# Designing a nanobody against an Actinomycetes NTP pyrophosphatase

The target is an Actinomycetes NTP pyrophosphatase (house-cleaning of non-canonical NTPs), possibly just one domain of it.

Target sequence: MDIEALSEQVEAVSAGYAAAFGIDRDEPWFLLKLQEEMGELTQAYLMLRGLARTKGRTSEERDAAFRAEVADVFCHVLLLARAHDVDLPAEIGRKWLSRLEVPCRLDPPGSGAPPGPA

Starting nanobody, numbered sequentially along the chain: QVQLVESGGGLVQAGGSLRLSCTASGRTSDIYTMAWFRQAPGKEREFLATVIWRSGVTYYMDSVKGRFTISRDKGKNTVYLQMDSLKPEDTAVYYCTASLSYRNSNKYWGQGTQVTVSS

Predicted complex (target, then binder):
Amino acid sequence: MDIEALSEQVEAVSAGYAAAFGIDRDEPWFLLKLQEEMGELTQAYLMLRGLARTKGRTSEERDAAFRAEVADVFCHVLLLARAHDVDLPAEIGRKWLSRLEVPCRLDPPGSGAPPGPA
Amino acid sequence: QVQLVESGGGLVQAGGSLRLSCTASGRTSDIYTMAWFRQAPGKEREFLATVIWRSGVTYYMDSVKGRFTISRDKGKNTVYLQMDSLKPEDTAVYYCTASLSYRNSNKYWGQGTQVTVSS
């Protein structure tokens, strides 16, 4: 499943949840929910690494919880990006993947290649 | 402003099927989502399903998943709820809702249509 298709399905789940509970997902909601999920991920990581109390949970349960929180954070990044019309593939291409191109060229400047990220 | 009119409710025997329709009028070009709810006597209103208007992607409450299907016809500004394998517990007033923005949910409501499932 490509990232666009995943983003649409994640939005449908989030919109359905919002409808079910009468939630208005105004603009601050997406950023604040992302922060909340980062907190959940941090807690799961501390429990996974034995840096917080794990009362009653097995190693397998802690690992599963951590993996789930990683997914939750990613889904909330997708929702935030969608809410602000951020084209994630394009931004990743410009900022990150451009570093996979040959950075030094002997060809004339007329090629118009921009410098890498500032 | 968007107005919503539900239709297709009625009396049906258990195990039967029924198809509800909800037609939107007014400023329909801005519809973002449409959804179905129901409210049984003496119970709180219950979310059933929603569809993202442009993409057609759907989301269902687990209690109706596999039995109910939400769909839409953008050309007719109409959302449907196909209800199969109906049970007496499905007896309720069924409401259509719409939102014109990802920012809010269930901004507009229809008047409801009664569905009665006899045993």

Every structure and binding outcome here comes from computation, not measurement.

## Trial 1

What does Asn104Gly do in the nanobody's CDR3?

Result: The variant is predicted to bind far more weakly than the starting design. Asn104 only grazes target Asp24, yet without it no reliable binding pose emerges. Glycine may leave the loop too flexible.

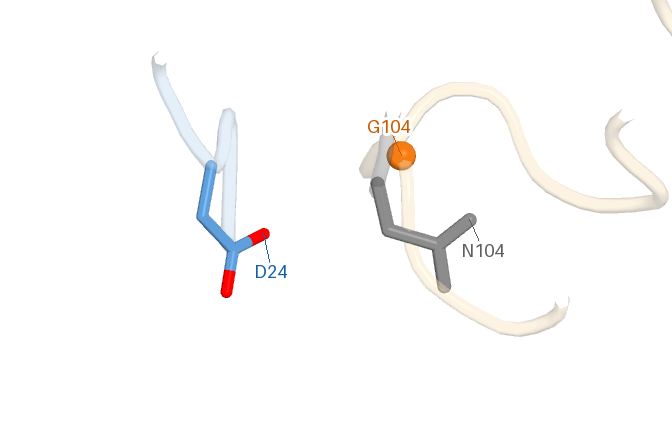
Asn104Gly near target Asp24, with the old side chain gray, the new one orange and target residues blue. Here and below, any dashes link polar atoms that lie close in one sampled model; the discussion ignores those that don't recur across predictions.

## Trial 2

How does Val57Met/Arg103Trp, spanning CDR2 and CDR3, compare?

Result: It badly underperforms the incumbent, the best design so far, in silico. Val57 rests against target Gln9 and Ala12, while Arg103 pairs backbones with target Arg25 and lies against Glu27. The variant cannot be placed confidently, and either bulky replacement could be responsible.

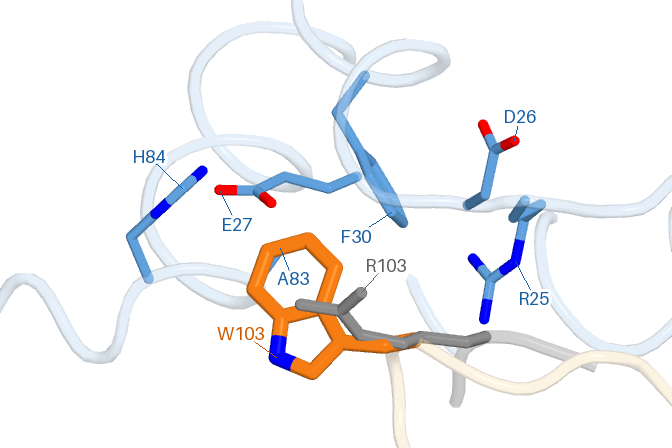
Arg103Trp with target Arg25, Asp26 and Glu27.

## Trial 3

What follows from Tyr32His/Tyr59Leu, in CDR1 and CDR2?

Result: Predicted binding is much weaker. Tyr32 hydrogen-bonds to target Glu11, and Tyr59 covers the target's helical Ala12, Val13 and Gly16. The shorter replacements may fail to reach these partners, though the variant's pose is too uncertain to tell.

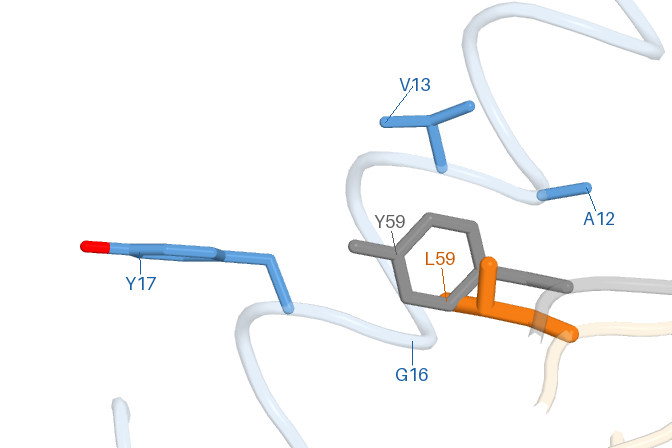
Tyr59Leu with target Ala12, Val13 and Gly16.

## Trial 4

How does CDR3 respond to Tyr102Glu/Arg103Lys?

Result: The pair underperforms in silico. Tyr102 packs against target Phe30 and Ala83, hydrogen-bonds to Ala83's backbone and uses its own backbone to bond with Arg25. No dependable pose remains. Lysine preserves Arg103's charge, whereas glutamate probably suits Tyr102's nonpolar neighbors poorly, but neither mutation is tested alone.

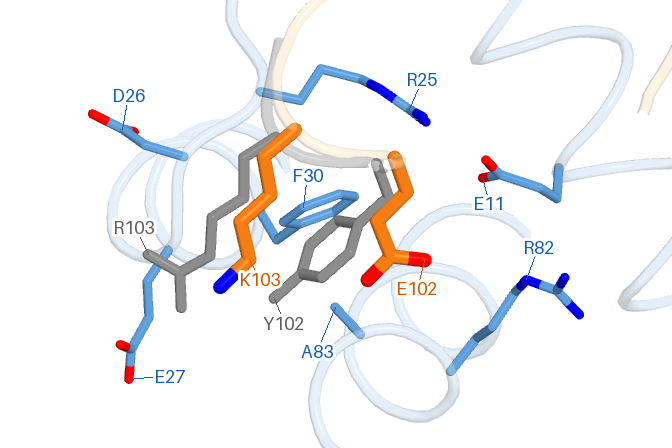
Tyr102Glu/Arg103Lys with target Arg25, Glu27, Phe30 and Ala83.

## Trial 5

What about Ser55Asp/Asn106Lys, in CDR2 and CDR3?

Result: This variant is predicted to bind more weakly. Ser55 just brushes target Glu8, whereas Asp55 presses a like charge against it. Lys106 loses Asn106's packing and hydrogen bond with target Ala19, and binder Arg103 and Ser105 lose their hydrogen bonds to the target loop.

Binder Arg54 gains a salt bridge to Glu8 but also nears the target's positive Arg82. That bridge, and new packing of binder Met61 on target Ala20, apparently cannot compensate.

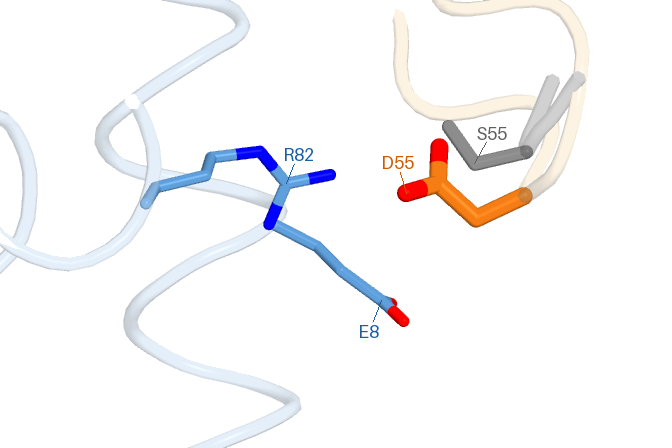
Ser55Asp with target Glu8 and Arg82.

## Trial 6

How does Tyr32His fare when combined with Asn104Arg?

Result: It underperforms the incumbent in silico. Arginine might seem a natural partner for nearby target Asp24, but the model yields no trustworthy pose. Disturbing binder Tyr32's hydrogen bond to target Glu11 could mask any benefit.

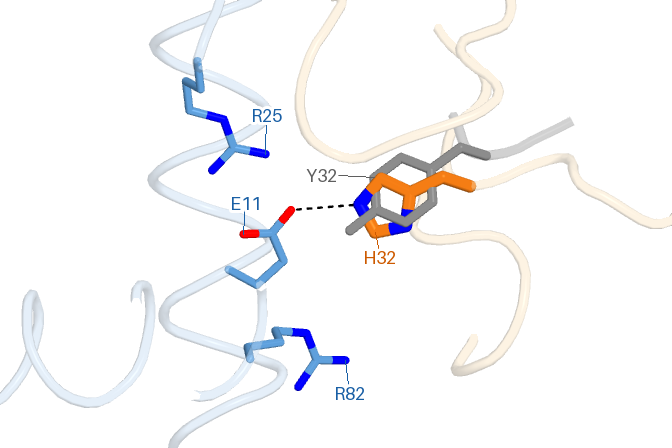
Tyr32His with target Glu11, Arg25 and Arg82.

## Trial 7

What is the effect of Ser105Gly in CDR3?

Result: Predicted binding is about the same, and the incumbent stays. Ser105 touches target Ala19 and hydrogen-bonds to Ile23's backbone, while glycine makes no stable contact. Binder Tyr102, Arg103 and Asn106 also lose hydrogen bonds, so the contacts do not explain the unchanged outcome.

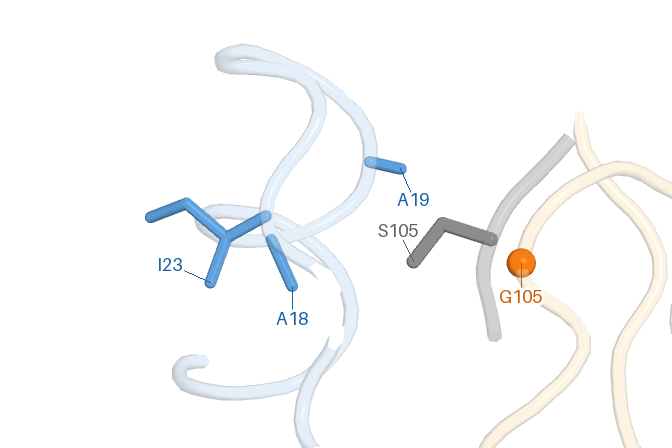
Ser105Gly with target Ala18, Ala19 and Ile23.

## Trial 8

What happens with Ser55Ile in CDR2?

Result: The mutant underperforms by a wide margin in silico and has no convincing pose. Serine's contact with target Glu8 is slight, but a branched, nonpolar side chain may crowd that carboxylate without offering it a hydrogen bond.

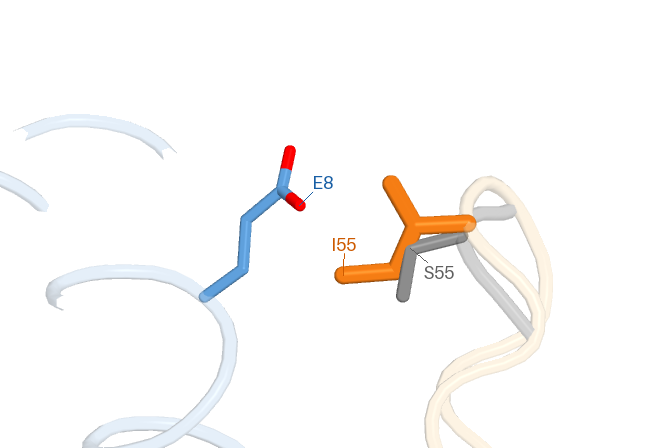
Ser55Ile beside target Glu8.

## Trial 9

How does Tyr102Trp/Arg103Tyr change things in CDR3?

Result: Much weaker binding is predicted, with no reliable pose. Tryptophan keeps position 102 aromatic but lacks the hydroxyl that likely bonds to target Ala83. Tyr103, meanwhile, removes a positive charge beside target Glu27. Either could matter.

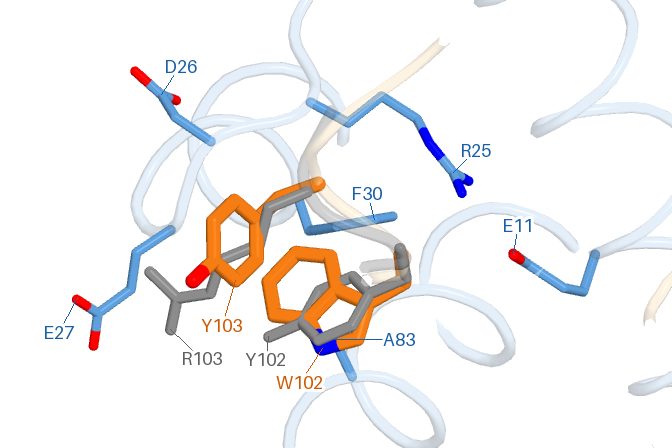
Tyr102Trp/Arg103Tyr with target Arg25, Glu27, Phe30 and Ala83.

## Trial 10

Where does Tyr32Asn/Tyr59Val leave the nanobody?

Result: It underperforms heavily in silico, and its placement is uncertain. Asparagine can hydrogen-bond but may fall short of target Glu11, and valine offers much less surface than tyrosine to cover target Ala12, Val13 and Gly16.

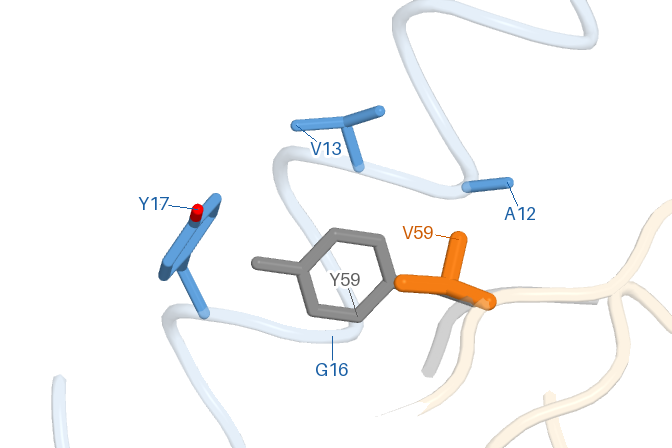
Tyr59Val with target Ala12, Val13, Gly16 and Tyr17.

## Trial 11

What does Ile52Leu/Val57Ala do within CDR2?

Result: The variant is predicted to bind more tightly and becomes the incumbent. Leu52 keeps isoleucine's contact with target Ala12 and adds Glu11. Ala57 gives up valine's packing on target Gln9 and Ala12, only skimming Glu8 and Ala12.

Binder Thr50 now meets target Gly16, and binder Ser55 settles against Glu8. Together the mutations may let CDR2 sit more snugly along the helix.

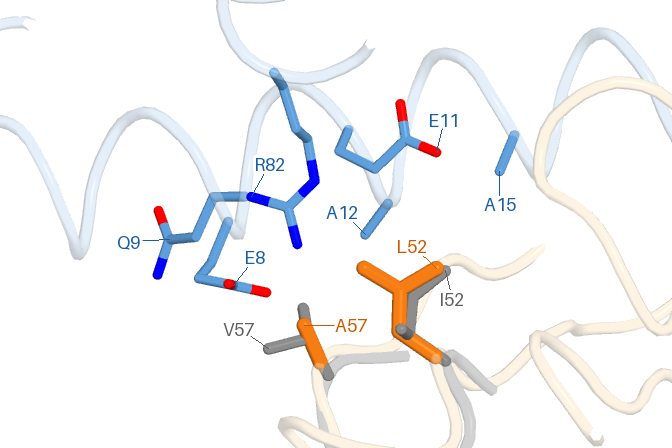
Ile52Leu/Val57Ala with target Glu8, Gln9, Glu11 and Ala12.

## Trial 12

How does this incumbent respond to Tyr59Asn/Ser105Gly?

Result: Predicted binding weakens sharply. Asn59 still touches target Ala12 and Val13 but leaves Gly16, and Gly105 loses serine's hold on target Ala19 and Ile23. Binder Arg103 and Asn106 lose their hydrogen bonds, although framework Phe37 picks up target Ala19.

Ser105Gly alone was neutral in the starting design, which casts suspicion on Tyr59Asn without proving it responsible.

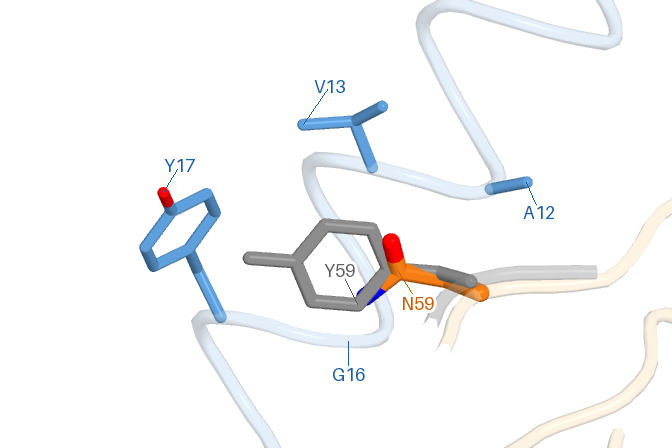
Tyr59Asn with target Ala12, Val13 and Gly16.

## Trial 13

What does Tyr32Thr do by itself?

Result: It greatly underperforms in silico, leaving no credible pose. Threonine keeps a hydroxyl but holds it near the backbone, probably beyond reach of target Glu11. This lone mutation shows that Tyr32 matters to the prediction, in line with the earlier histidine and asparagine variants.

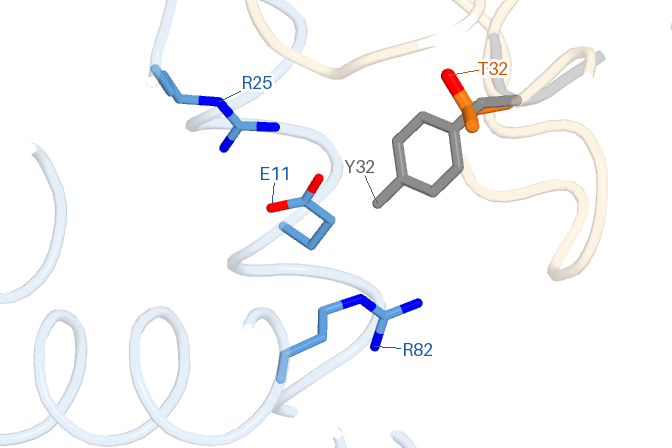
Tyr32Thr, laid onto the incumbent's pose, with target Glu11, Arg25 and Arg82.

## Trial 14

How does Tyr59Arg/Arg103Gly compare?

Result: The model predicts far weaker binding and settles on no pose. Arg59 would put a charge on the target's nonpolar Ala12, Val13 and Gly16 patch. Gly103 removes a side chain that now lies against target Asp26, and may loosen the backbone pairing with Arg25.

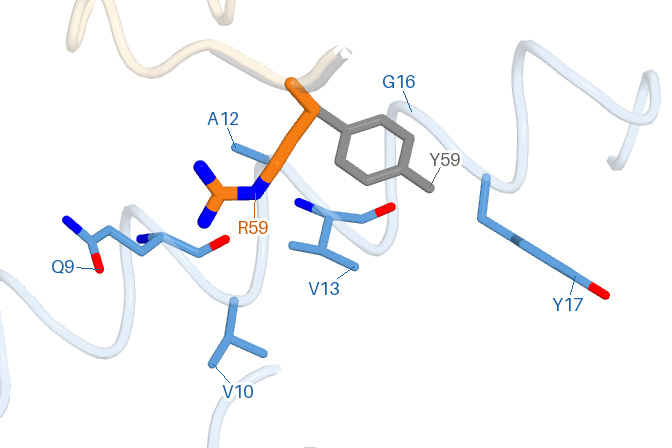
Tyr59Arg, laid onto the incumbent's pose, with target Ala12, Val13 and Gly16.

## Trial 15

What comes of Thr50Val in CDR2?

Result: It outperforms the incumbent in silico and replaces it. Threonine sits against target Gly16, while valine only lightly touches Ala12 and Gly16, so closer packing does not explain the gain. Exchanging a hydroxyl for a methyl group may better suit this nonpolar surface.

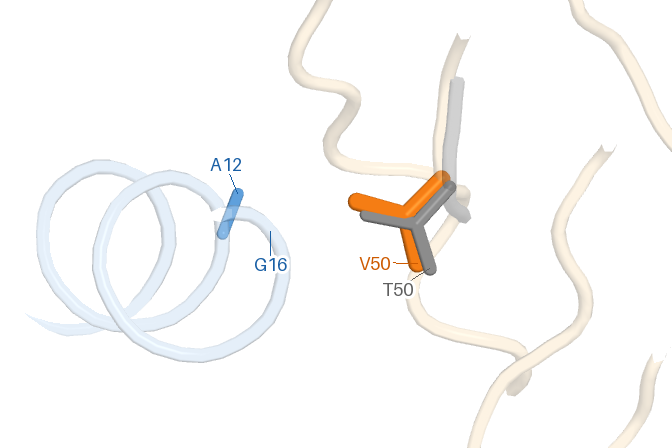
Thr50Val with target Ala12 and Gly16.

## Trial 16

What does Val50Leu/Asn104Thr change?

Result: Tighter binding is predicted, so both mutations are carried forward. The longer Leu50 packs against target Ala15 and Gly16, where valine's contact was faint. Thr104 grazes target Asp24, whereas Asn104 had no stable contact in the preceding design.

Binder Ser105 gains a hydrogen bond from its backbone to Asp24, while Ala57 loses contact with target Glu8. Better helix packing and a better-seated CDR3 could each contribute.

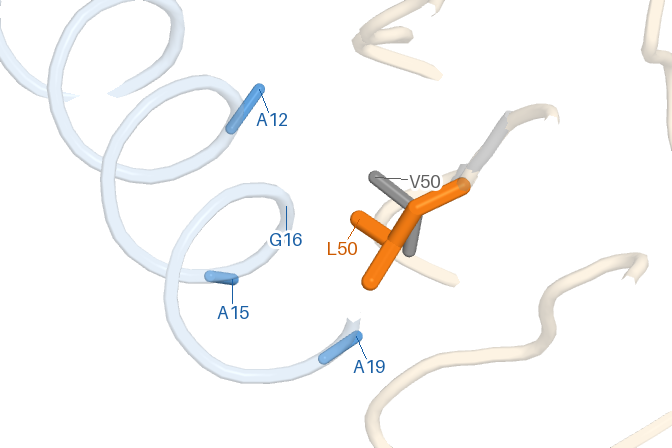
Val50Leu with target Ala12, Ala15, Gly16 and Ala19.

## Trial 17

What is the effect of Leu52Ser/Thr104Asn?

Result: The variant underperforms severely in silico. Ser52 barely reaches target Ala12, where leucine packed against Glu11 and Ala12. Binder Leu50 loses target Gly16, Tyr59 loses Ala12, and Tyr102 loses its hydrogen bond to Ala83.

The restored Asn104 does hydrogen-bond to target Ile23 and Asp24, and binder Arg103 gains a salt bridge to Asp24. These polar gains apparently cannot offset the looser fit along the helix.

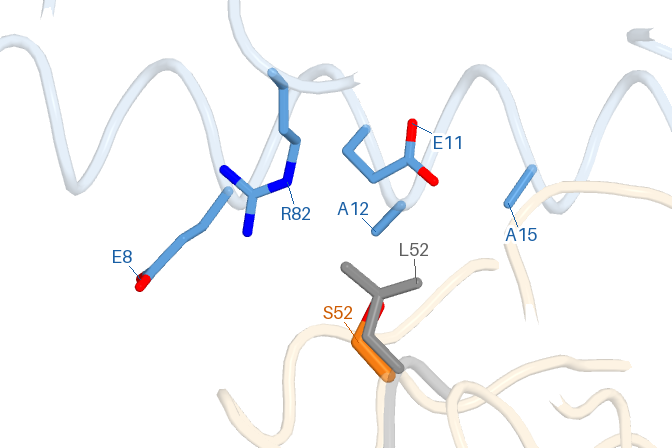
Leu52Ser with target Glu11, Ala12 and Ala15.

## The final design

The best design is that of trial 16, carrying Thr50Leu/Ile52Leu/Val57Ala/Asn104Thr. It is predicted to bind far more tightly than the start, with a confidently modelled interface.

Final sequence: QVQLVESGGGLVQAGGSLRLSCTASGRTSDIYTMAWFRQAPGKEREFLALVLWRSGATYYMDSVKGRFTISRDKGKNTVYLQMDSLKPEDTAVYYCTASLSYRTSNKYWGQGTQVTVSS

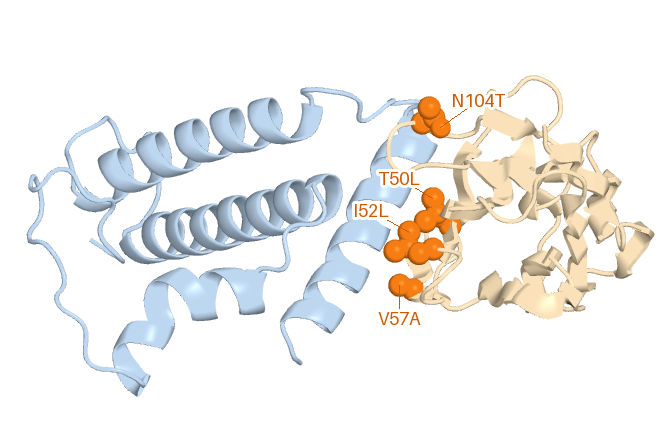
The whole final complex, with the target pale blue, the nanobody pale orange and side chains that differ from the start as orange spheres.

## What this target wants

The predictions favor nonpolar cover for the target helix from Ala12 to Ala20. Small residues leave that face open to binder Leu50, Leu52, Tyr59 and framework Phe47, with alanine sufficient at position 57. At the helix's acidic end, they favor long, hydroxyl-bearing binder Tyr32 for target Glu11, and small, polar Ser55, which finally hydrogen-bonds to Glu8.

In CDR3, the favored design keeps aromatic Tyr102 against target Phe30 and Ala83, and pairs Arg103's backbone with target Arg25. Binder Ser105 hydrogen-bonds to target Ile23 and Asp24, and Asn106 to Ala19, although Ser105 was dispensable in the starting design.

The clearest changes to avoid are threonine at binder position 32, isoleucine at 55 and glycine at 104. The predictions also disfavor every variant that replaces Tyr59, Tyr102, Arg103 or Asn106, or introduces Ser52 or Asp55, though each of those changes came paired with another mutation.